Scientist: An arginine in the N-terminal loop of our target, a DsrE family protein, meets all three heavy-chain CDRs of an antibody Fv.

The target is: MVFAVRHTDVMLKLLGTPHQSDLVTSALRLAQALLDEGAAVQVWACGDATALTCAAFGDSKPVNVAERTVDHPSTGTVIRELLTAYPDRLDWYVCRFCCAERGRSEQISEVVKRPPSQFWQHVRATDKVVAMGVC

The starting antibody is: VH: QVQLVQSGAEVKKPGASVKVSCKAFGYTFIFSGIHWVRQAPGQGLEWVGWIYPYSGVTNYAQKFQGRVTMTRDTSISTAYMELSRLRSDDTAVYYCARNLNPRNALDIWGQGTMVTVSS VL: DIQMTQSPSSVSASVGDRVTIACRASESVDEELNWYQQRPGKAPQLLIYAADSLYSGVPSRFSGSGSGTDFTLTINSLQPEDFATYYCQQGYVLPATFGGGTKLEIK

Backbone model:
Amino acid sequence: MVFAVRHTDVMLKLLGTPHQSDLVTSALRLAQALLDEGAAVQVWACGDATALTCAAFGDSKPVNVAERTVDHPSTGTVIRELLTAYPDRLDWYVCRFCCAERGRSEQISEVVKRPPSQFWQHVRATDKVVAMGVC
Amino acid sequence: QVQLVQSGAEVKKPGASVKVSCKAFGYTFIFSGIHWVRQAPGQGLEWVGWIYPYSGVTNYAQKFQGRVTMTRDTSISTAYMELSRLRSDDTAVYYCARNLNPRNALDIWGQGTMVTVSS
Amino acid sequence: DIQMTQSPSSVSASVGDRVTIACRASESVDEELNWYQQRPGKAPQLLIYAADSLYSGVPSRFSGSGSGTDFTLTINSLQPEDFATYYCQQGYVLPATFGGGTKLEIK
């Protein structure tokens, strides 16, 4: 093992997330359910899933005045909330090369960029891998 | 108050063993790795090894492989480092330090334990 | 193992000066480079992690930069309490390795 990756019960591998897809919502709900059961979880985001944690201003929606009191939190806000609530049991990794290819090198400080050459170490540190995505 | 408190100074003869303790306060002990780092008098910092308290998984610097054992007791939030077959060049201050998750920086350090090996 | 080389080994500077300390890794460590301050007789204290992220409670006159193999710690407007030894450390692969240290002396 080249570097110590914290043990997790489940890795959620996210690949190619289209913008506001049901897949992203389902992945986050699965992560929440695992955390509620006491599991340690890591996320490995590849491809377009790297957009979910960009530090840029991409998550603001146009605000309809009539709907201001019914807020729909952005995906990035939900991810930050999860990372803040479960600092001991949730880790979020993004593929460094996918970030560079897509101009998404500026990621929120709560996540860690990793080169794809380290993916095997993360697989070896988890009990189960659940791949979720649209290619 | 987040802190790591180490056991007191030790004086040992060559060939003996020493066991240093590191008790954690103010955070969830089992979810942050504990590093051990030593510093010989007037010298720099040298990494000895690491333990992840939840699983007990360890990794040791090659120089210490076969001579060092790192353990923990999760019921009292305490990590241990035992170094055997001591020699005079093992004289150093030994620090424990907490891993800053998910990075691998050492954000909280114990006060250090001086181990002196003299014949 | 990744070798970490610090330069200079010592620096003499006056209060108010800008001081720059370099750290070089023998192979890429991406952004996983950390900086520590050690005052005489004390344990090290984390200053900067992930190359450029300031640790909580550290004065803003400290900054870090770099990626890959070449990294820099900068102290703007040096204060008397900054008299210490500074270490870099890579957190990319095990074993974690430290630079040889830079002793900052106030002239």
């Amino acid at each position: 093992m080249v570097f110590a990756v914290r043990h997790t019960d489940v890795m959620l591998k996210l690949l190619g997330t289209p913008h506001q897809s049901d897949l992203v919502t389902s992945a986050l709900r699965l992560a929440q359910a695992l955390l509620d059961e006491g599991a340690a979880v890591q996320v490995w985001a590849c491809g377009d899933a790297t957009a979910l944690t960009c530090a840029a201003f991409g998550d603001s929606k146009p605000v309809n005045v009539a709907e201001r009191t019914v807020d729909h939190p952005s995906t990035g806000t939900v991810i930050r909330e999860l990372l803040t609530a479960y600092p001991d049991r949730l880790d979020w990794y993004v593929c460094r090369f996918c970030c560079a290819e897509r101009g998404r090198s500026e990621q929120i400080s709560e996540v860690v960029k990793r080169p794809p050459s380290q993916f095997w170490q993360h697989v070896r540190a988890t009990d189960k891998v659940v791949a979720m995505g649209v290619c | 108050q987040v802190q790591l408190v180490q056991s007191g100074a030790e004086v040992k003869k060559p060939g003996a063993s020493v066991k240093v303790s590191c008790k954690a306060f103010g955070y969830t002990f089992i979810f942050s790795g504990i590093h051990w780092v030593r510093q010989a008098p007037g010298q720099g910092l040298e990494w000895v090894g690491w333990i992840y308290p939840y699983s007990g998984v360890t990794n040791y610097a090659q120089k210490f492989q076969g001579r060092v054992t790192m353990t923990r007791d999760t019921s009292i939030s305490t990590a241990y480092m035992e170094l055997s077959r001591l020699r005079s060049d093992d004289t150093a201050v030994y620090y424990c330090a907490r891993n800053l998750n998910p990075r691998n920086a050492l954000d909280i350090w114990g006060q250090g334990t001086m181990v002196t090996v003299s014949s | 193992d990744i070798q970490m080389t610090q330069s200079p080994s010592s620096v003499s500077a006056s209060v108010g000066d800008r001081v720059t300390i370099a750290c070089r890794a023998s192979e890429s460590v991406d952004e996983e480079l950390n900086w520590y301050q050690q005052r005489p007789g004390k344990a090290p204290q984390l200053l900067i992690y992930a190359a450029d992220s300031l640790y909580s409670g550290v004065p803003s006159r400290f900054s870090g930069s770099g990626s890959g193999t070449d990294f820099t710690l900068t102290i703007n407007s040096l204060q008397p309490e900054d008299f210490a030894t500074y270490y870099c450390q890579q957190g990319y692969v095990l074993p974690a390795t430290f630079g040889g240290g830079t002793k900052l002396e106030i002239k």

Colleague: Every structure and binding effect here is computed; nothing is measured. Numbering is sequential along each chain. H: and L: mark the antibody's heavy and light chains, and unprefixed residues are the target's.

Scientist: H:Arg103 in CDR-H3 touches Val112 and hydrogen-bonds to Val111's backbone. L:Leu94 in CDR-L3 touches Ala4 and pairs backbones with Val2. Any binding penalty from H:Arg103→Trp with L:Leu94→Phe?

Colleague: Yes, a predicted penalty. The variant has no reliable pose, so the contacts can't show which aromatic ring is responsible.

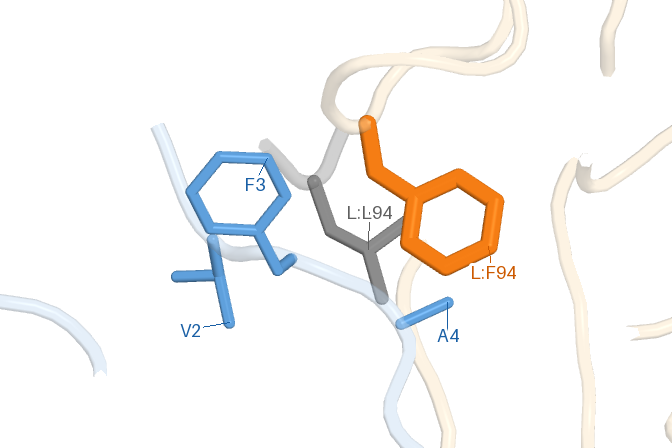
L:Leu94→Phe near Val2, Phe3 and Ala4, with the old side chain gray, the new orange and the target blue. Dashes in these pictures mark polar contacts in a single prediction; the text counts only contacts that most of the models share.

Scientist: H:Tyr54 in CDR-H2 grazes His7, and H:Pro102 rests against the strand residues Asp91 and Val112. Does H:Tyr54→Trp with H:Pro102→Ser improve or spoil binding?

Colleague: It's predicted to spoil it. Losing proline might loosen CDR-H3, but the structure is uncertain and either edit could be at fault.

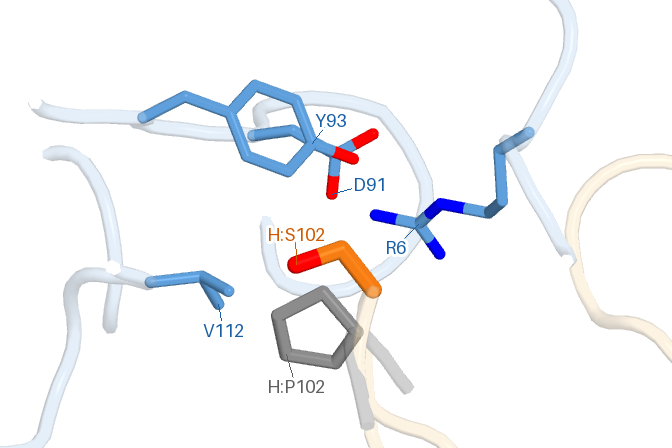
H:Pro102→Ser beside Asp91, Tyr93 and Val112.

Scientist: How would L:Leu94→Lys alone, at the Val2 and Ala4 contact, change the interaction?

Colleague: It likely wouldn't change predicted binding, so the parent sequence stays. No dependable pose explains why.

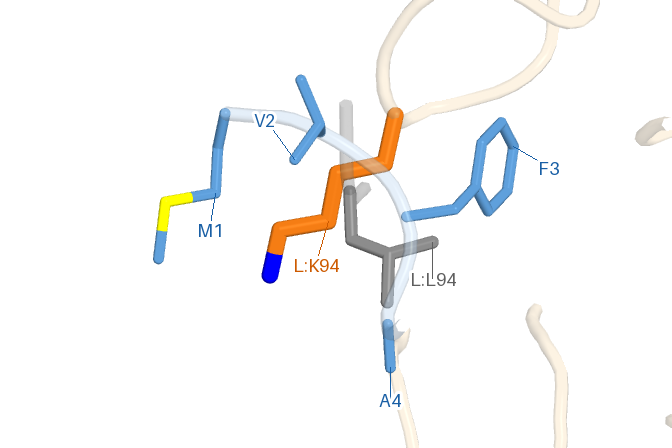
L:Leu94→Lys alongside Met1 through Ala4.

Scientist: L:Ser53 in CDR-L2 has no steady contact. Any penalty from L:Ser53→Lys?

Colleague: None; it's a predicted bonus, and joins the parent sequence. Lysine lies against Ser109, probably because its longer chain reaches a loop that serine cannot.

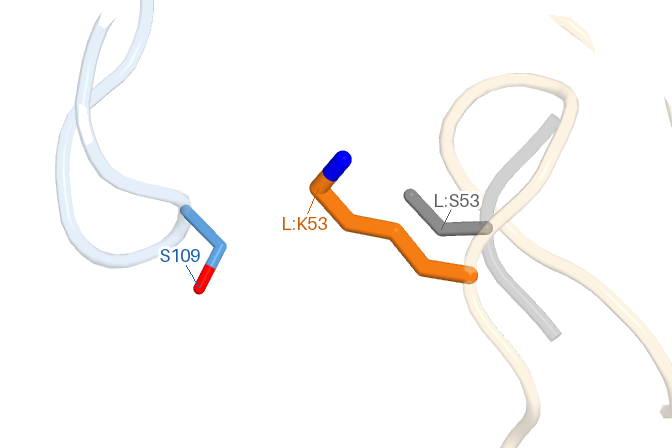
L:Ser53→Lys next to Ser109.

Scientist: H:Asn59 brushes Val2. H:Arg103 now bonds to the backbones of Ser109 and Val111, still touching Val112. Does H:Asn59→His with H:Arg103→Lys help or hurt?

Colleague: It's expected to hurt, and the pose is unresolved. Lysine keeps the charge but may not replace arginine's spread of hydrogen-bond donors; the histidine could also contribute.

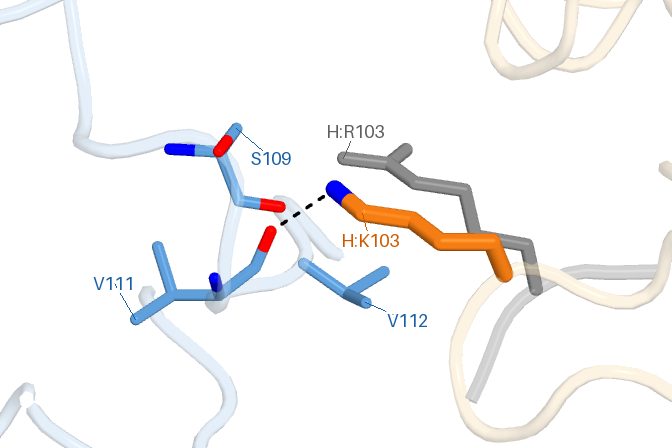
H:Arg103→Lys with Ser109, Val111 and Val112.

Scientist: How would H:Arg103→His at that site change things, paired with H:Tyr54→Lys, where tyrosine leans on His7?

Colleague: It would weaken modelled binding. Lysine only skims His7. Histidine keeps Ser109 and Val112 but loses the Val111 bond, a plausible cost despite a new bond from H:Asn101 to Asp91.

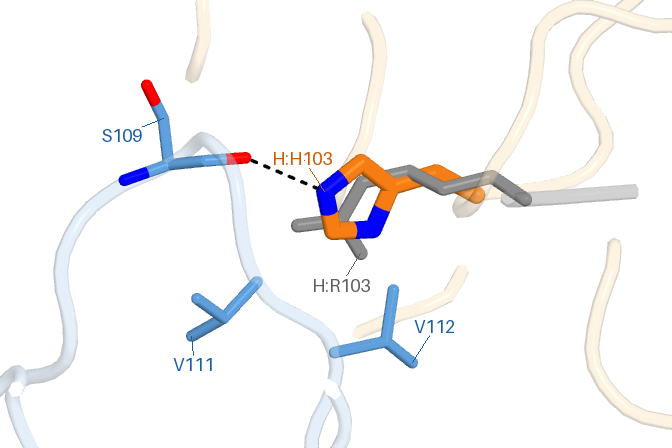
H:Arg103→His with Ser109, Val111 and Val112.

Scientist: L:Asp30 in CDR-L1 forms a salt bridge with Arg96, on a helix. Any penalty from L:Asp30→Ile?

Colleague: None predicted, and no bonus either. Isoleucine contacts Arg96 and Pro115, while H:Pro102 picks up Asp91. Packing may offset the lost bridge.

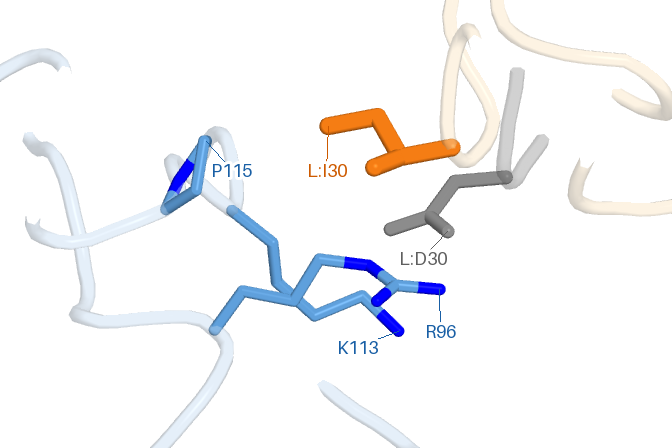
L:Asp30→Ile among Arg96, Lys113 and Pro115.

Scientist: H:Asn104 in CDR-H3 touches Phe3. Does H:Asn104→Ile improve or spoil binding?

Colleague: Seemingly neither, in the prediction. Isoleucine touches Ala4 instead, perhaps an even trade, and H:Pro102 again meets Asp91. Neither isoleucine edit is kept.

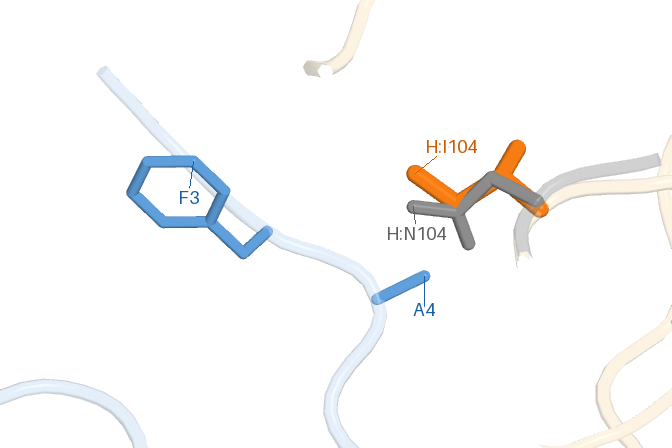
H:Asn104→Ile near Phe3 and Ala4.

Scientist: H:Tyr52 in CDR-H2 lies against Arg6 and His7. How would H:Tyr52→Asp change the interaction, together with L:Asp30→Tyr at the Arg96 bridge?

Colleague: It would greatly strengthen predicted binding, and both enter the parent sequence. H:Asp52 hardly reaches His7, L:Tyr30 rests on Arg96, and H:Pro102 gains Asp91. Aspartate may suit the positive charge around Arg6, and aromatic rings often sit well against arginine, but these contacts neither explain so large a gain nor single out one edit.

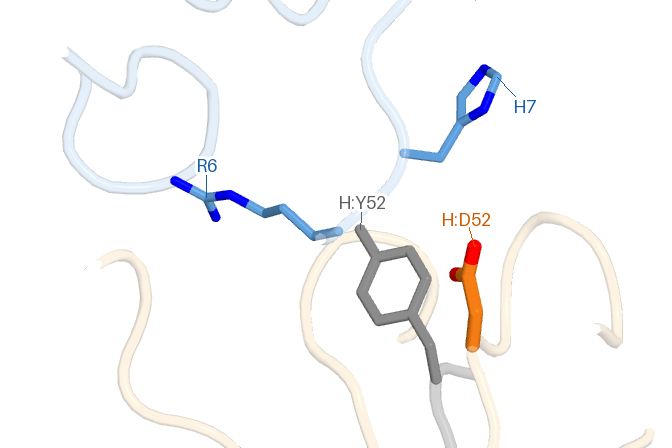
H:Tyr52→Asp beside Arg6 and His7.

Scientist: Any penalty from H:Tyr54→Lys on its own, replacing the ring against His7?

Colleague: None; it's a computed bonus, and is carried forward. Lysine touches His7 and Thr8 and forms a salt bridge with Asp9, the likely benefit. H:Asp52 and H:Ser55 settle against His7, and H:Phe31 against Ala40. That suggests H:Arg103→His caused the earlier paired loss, although the parent sequence has since changed.

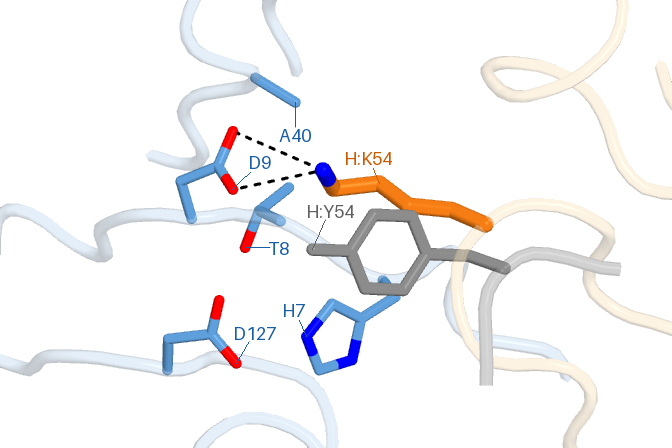
H:Tyr54→Lys with His7, Thr8 and Asp9.

Scientist: Does H:Lys54→Asn at that bridge help or hurt, combined with L:Leu94→Ile at Val2 and Ala4?

Colleague: It's predicted to hurt. Asparagine keeps only His7, and H:Phe31 loses Ala40. Isoleucine touches Val2 and Phe3 without the backbone bond, perhaps because it branches close to the main chain. Either loss could matter.

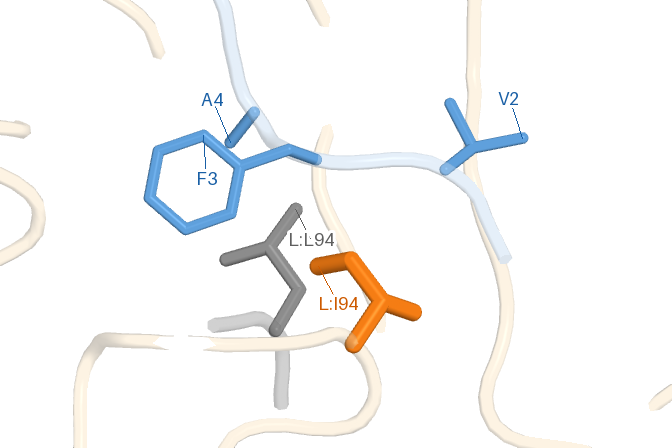
L:Leu94→Ile near Val2, Phe3 and Ala4.

Scientist: H:Asp52 now bonds to His7's backbone, and L:Tyr92 in CDR-L3 touches Phe3. How would H:Asp52→Tyr with L:Tyr92→Ile change things?

Colleague: It would weaken computed binding. Tyrosine covers Arg6 and His7 without that bond, H:Lys54 loses His7 and Thr8, and isoleucine trades Phe3 for a backbone bond to Gln118. New contacts, including H:Thr28 with Asp88, apparently don't repay the looser hold on the N-terminal loop.

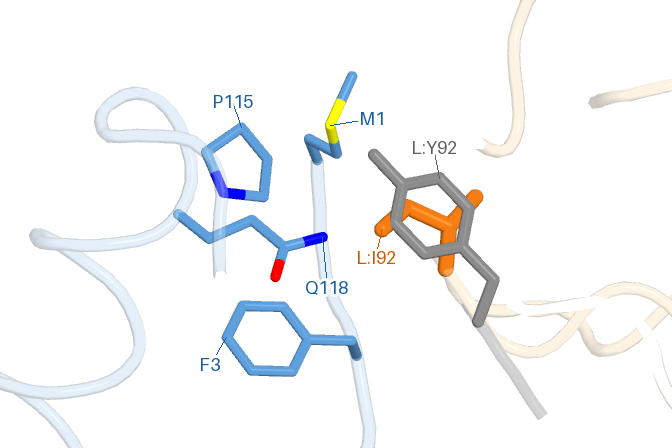
L:Tyr92→Ile among Phe3, Pro115 and Gln118.

Scientist: H:Ser55 touches His7. Any penalty from H:Ser55→Pro?

Colleague: None expected, and no bonus, so serine stays. Proline keeps His7 and L:Tyr92 gains Met1, possibly balancing the packing lost by H:Asp52 at His7 and H:Lys54 at Thr8.

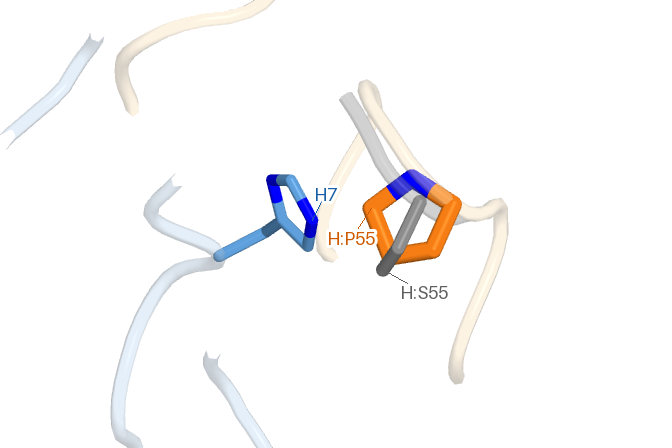
H:Ser55→Pro next to His7.

Scientist: L:Glu32 in CDR-L1 forms a salt bridge with Arg114, while L:Ala96 in CDR-L3 has no lasting contact. Does L:Glu32→Asp with L:Ala96→Trp improve or spoil binding?

Colleague: It's predicted to improve it, and both are kept. The shorter acid retains Arg114, and tryptophan reaches Ala4. H:Asn104 bonds to Ala4's backbone and L:Glu31 bridges to Lys113, though H:Trp50 loses Val5. The ring may fill spare space, but the two edits' effects can't be separated.

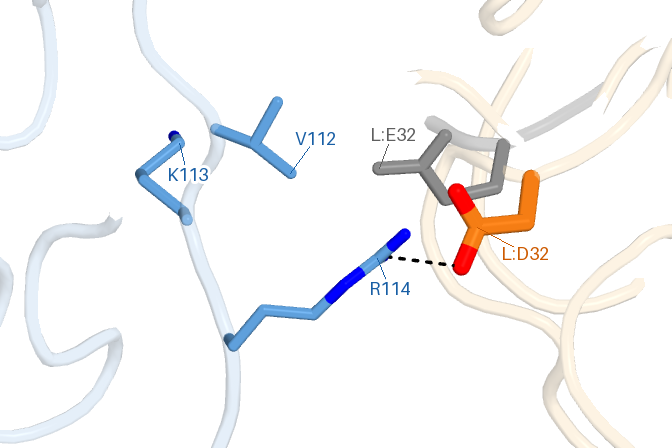
L:Glu32→Asp alongside Val112, Lys113 and Arg114.

Scientist: H:Phe31 in CDR-H1 touches Ala40, Asp88 and Arg89, and its backbone bonds to Arg6. How would H:Phe31→Asn change the interaction?

Colleague: Modelled binding likely wouldn't change. Asparagine keeps all but Ala40 and adds a hydrogen bond to Asp88, perhaps enough compensation even though L:Glu31 loses Lys113.

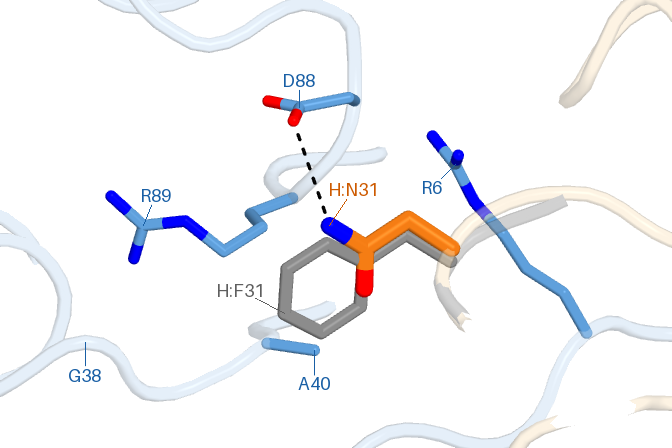
H:Phe31→Asn among Arg6, Ala40, Asp88 and Arg89.

Scientist: L:Glu31 bridges to both Arg96 and Lys113. Any penalty from L:Glu31→Asp?

Colleague: No predicted penalty or bonus. Aspartate holds only Arg96, and H:Asn104 loses its Ala4 bond, suggesting both lost contacts are dispensable.

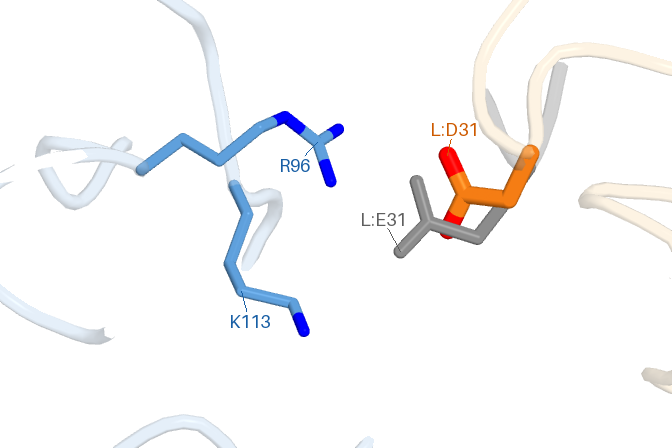
L:Glu31→Asp with Arg96 and Lys113.

Scientist: H:Lys54 touches His7 and bridges to Asp9; L:Tyr30 rests on Arg96. Does H:Lys54→Asn with L:Tyr30→Glu help or hurt?

Colleague: It seems to do neither to predicted binding. Asparagine keeps His7 but loses Asp9, and L:Glu31 loses Lys113. L:Glu30 bridges to Arg96 and touches Pro115, which may compensate.

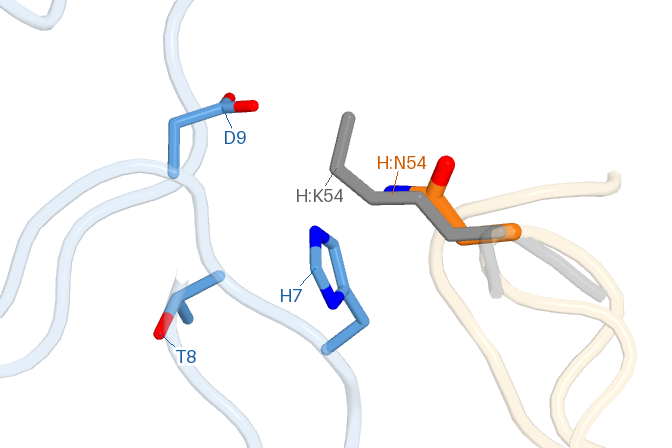
H:Lys54→Asn near His7, Thr8 and Asp9.

Scientist: Which variant ranks best overall?

Colleague: The one carrying H:Tyr52→Asp, H:Tyr54→Lys, L:Asp30→Tyr, L:Glu32→Asp, L:Ser53→Lys and L:Ala96→Trp. It's predicted to bind far better than the start, with a confidently modelled interface.

Its sequence is: VH: QVQLVQSGAEVKKPGASVKVSCKAFGYTFIFSGIHWVRQAPGQGLEWVGWIDPKSGVTNYAQKFQGRVTMTRDTSISTAYMELSRLRSDDTAVYYCARNLNPRNALDIWGQGTMVTVSS VL: DIQMTQSPSSVSASVGDRVTIACRASESVYEDLNWYQQRPGKAPQLLIYAADKLYSGVPSRFSGSGSGTDFTLTINSLQPEDFATYYCQQGYVLPWTFGGGTKLEIK

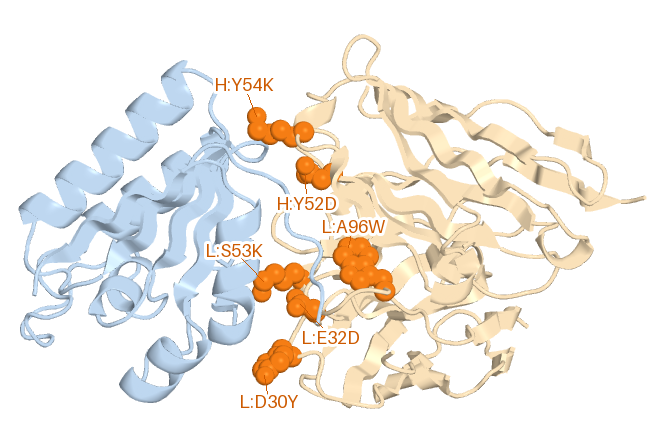
The whole complex, with the target pale blue, the antibody pale orange and side chains that differ from the start as orange spheres.

Scientist: So what does this target want from a binder?

Colleague: The predictions favor a grip along its N-terminal loop. That means hydrophobic side chains around Val2 to Ala4, supplied by L:Tyr92, L:Leu94, L:Trp96 and H:Trp50, then polar ones further along: H:Asp52 at His7's backbone and H:Lys54 opposite Asp9.

From Ser109 to Arg114, they favor the reach of L:Lys53, the backbone hydrogen bonds of H:Arg103, H:Pro102 against Val112, and an acid at L:32. Arg96 accepts an acid or a packing side chain at L:30, with tyrosine in the best variant. Among the kept edits, only the two lysines have support as single edits.

They argue against replacing H:Arg103 or H:Pro102, or restoring tyrosine at H:52, though each warning rests on paired edits. Simply swapping one contact for another, as at H:31 or H:104, brings no predicted gain.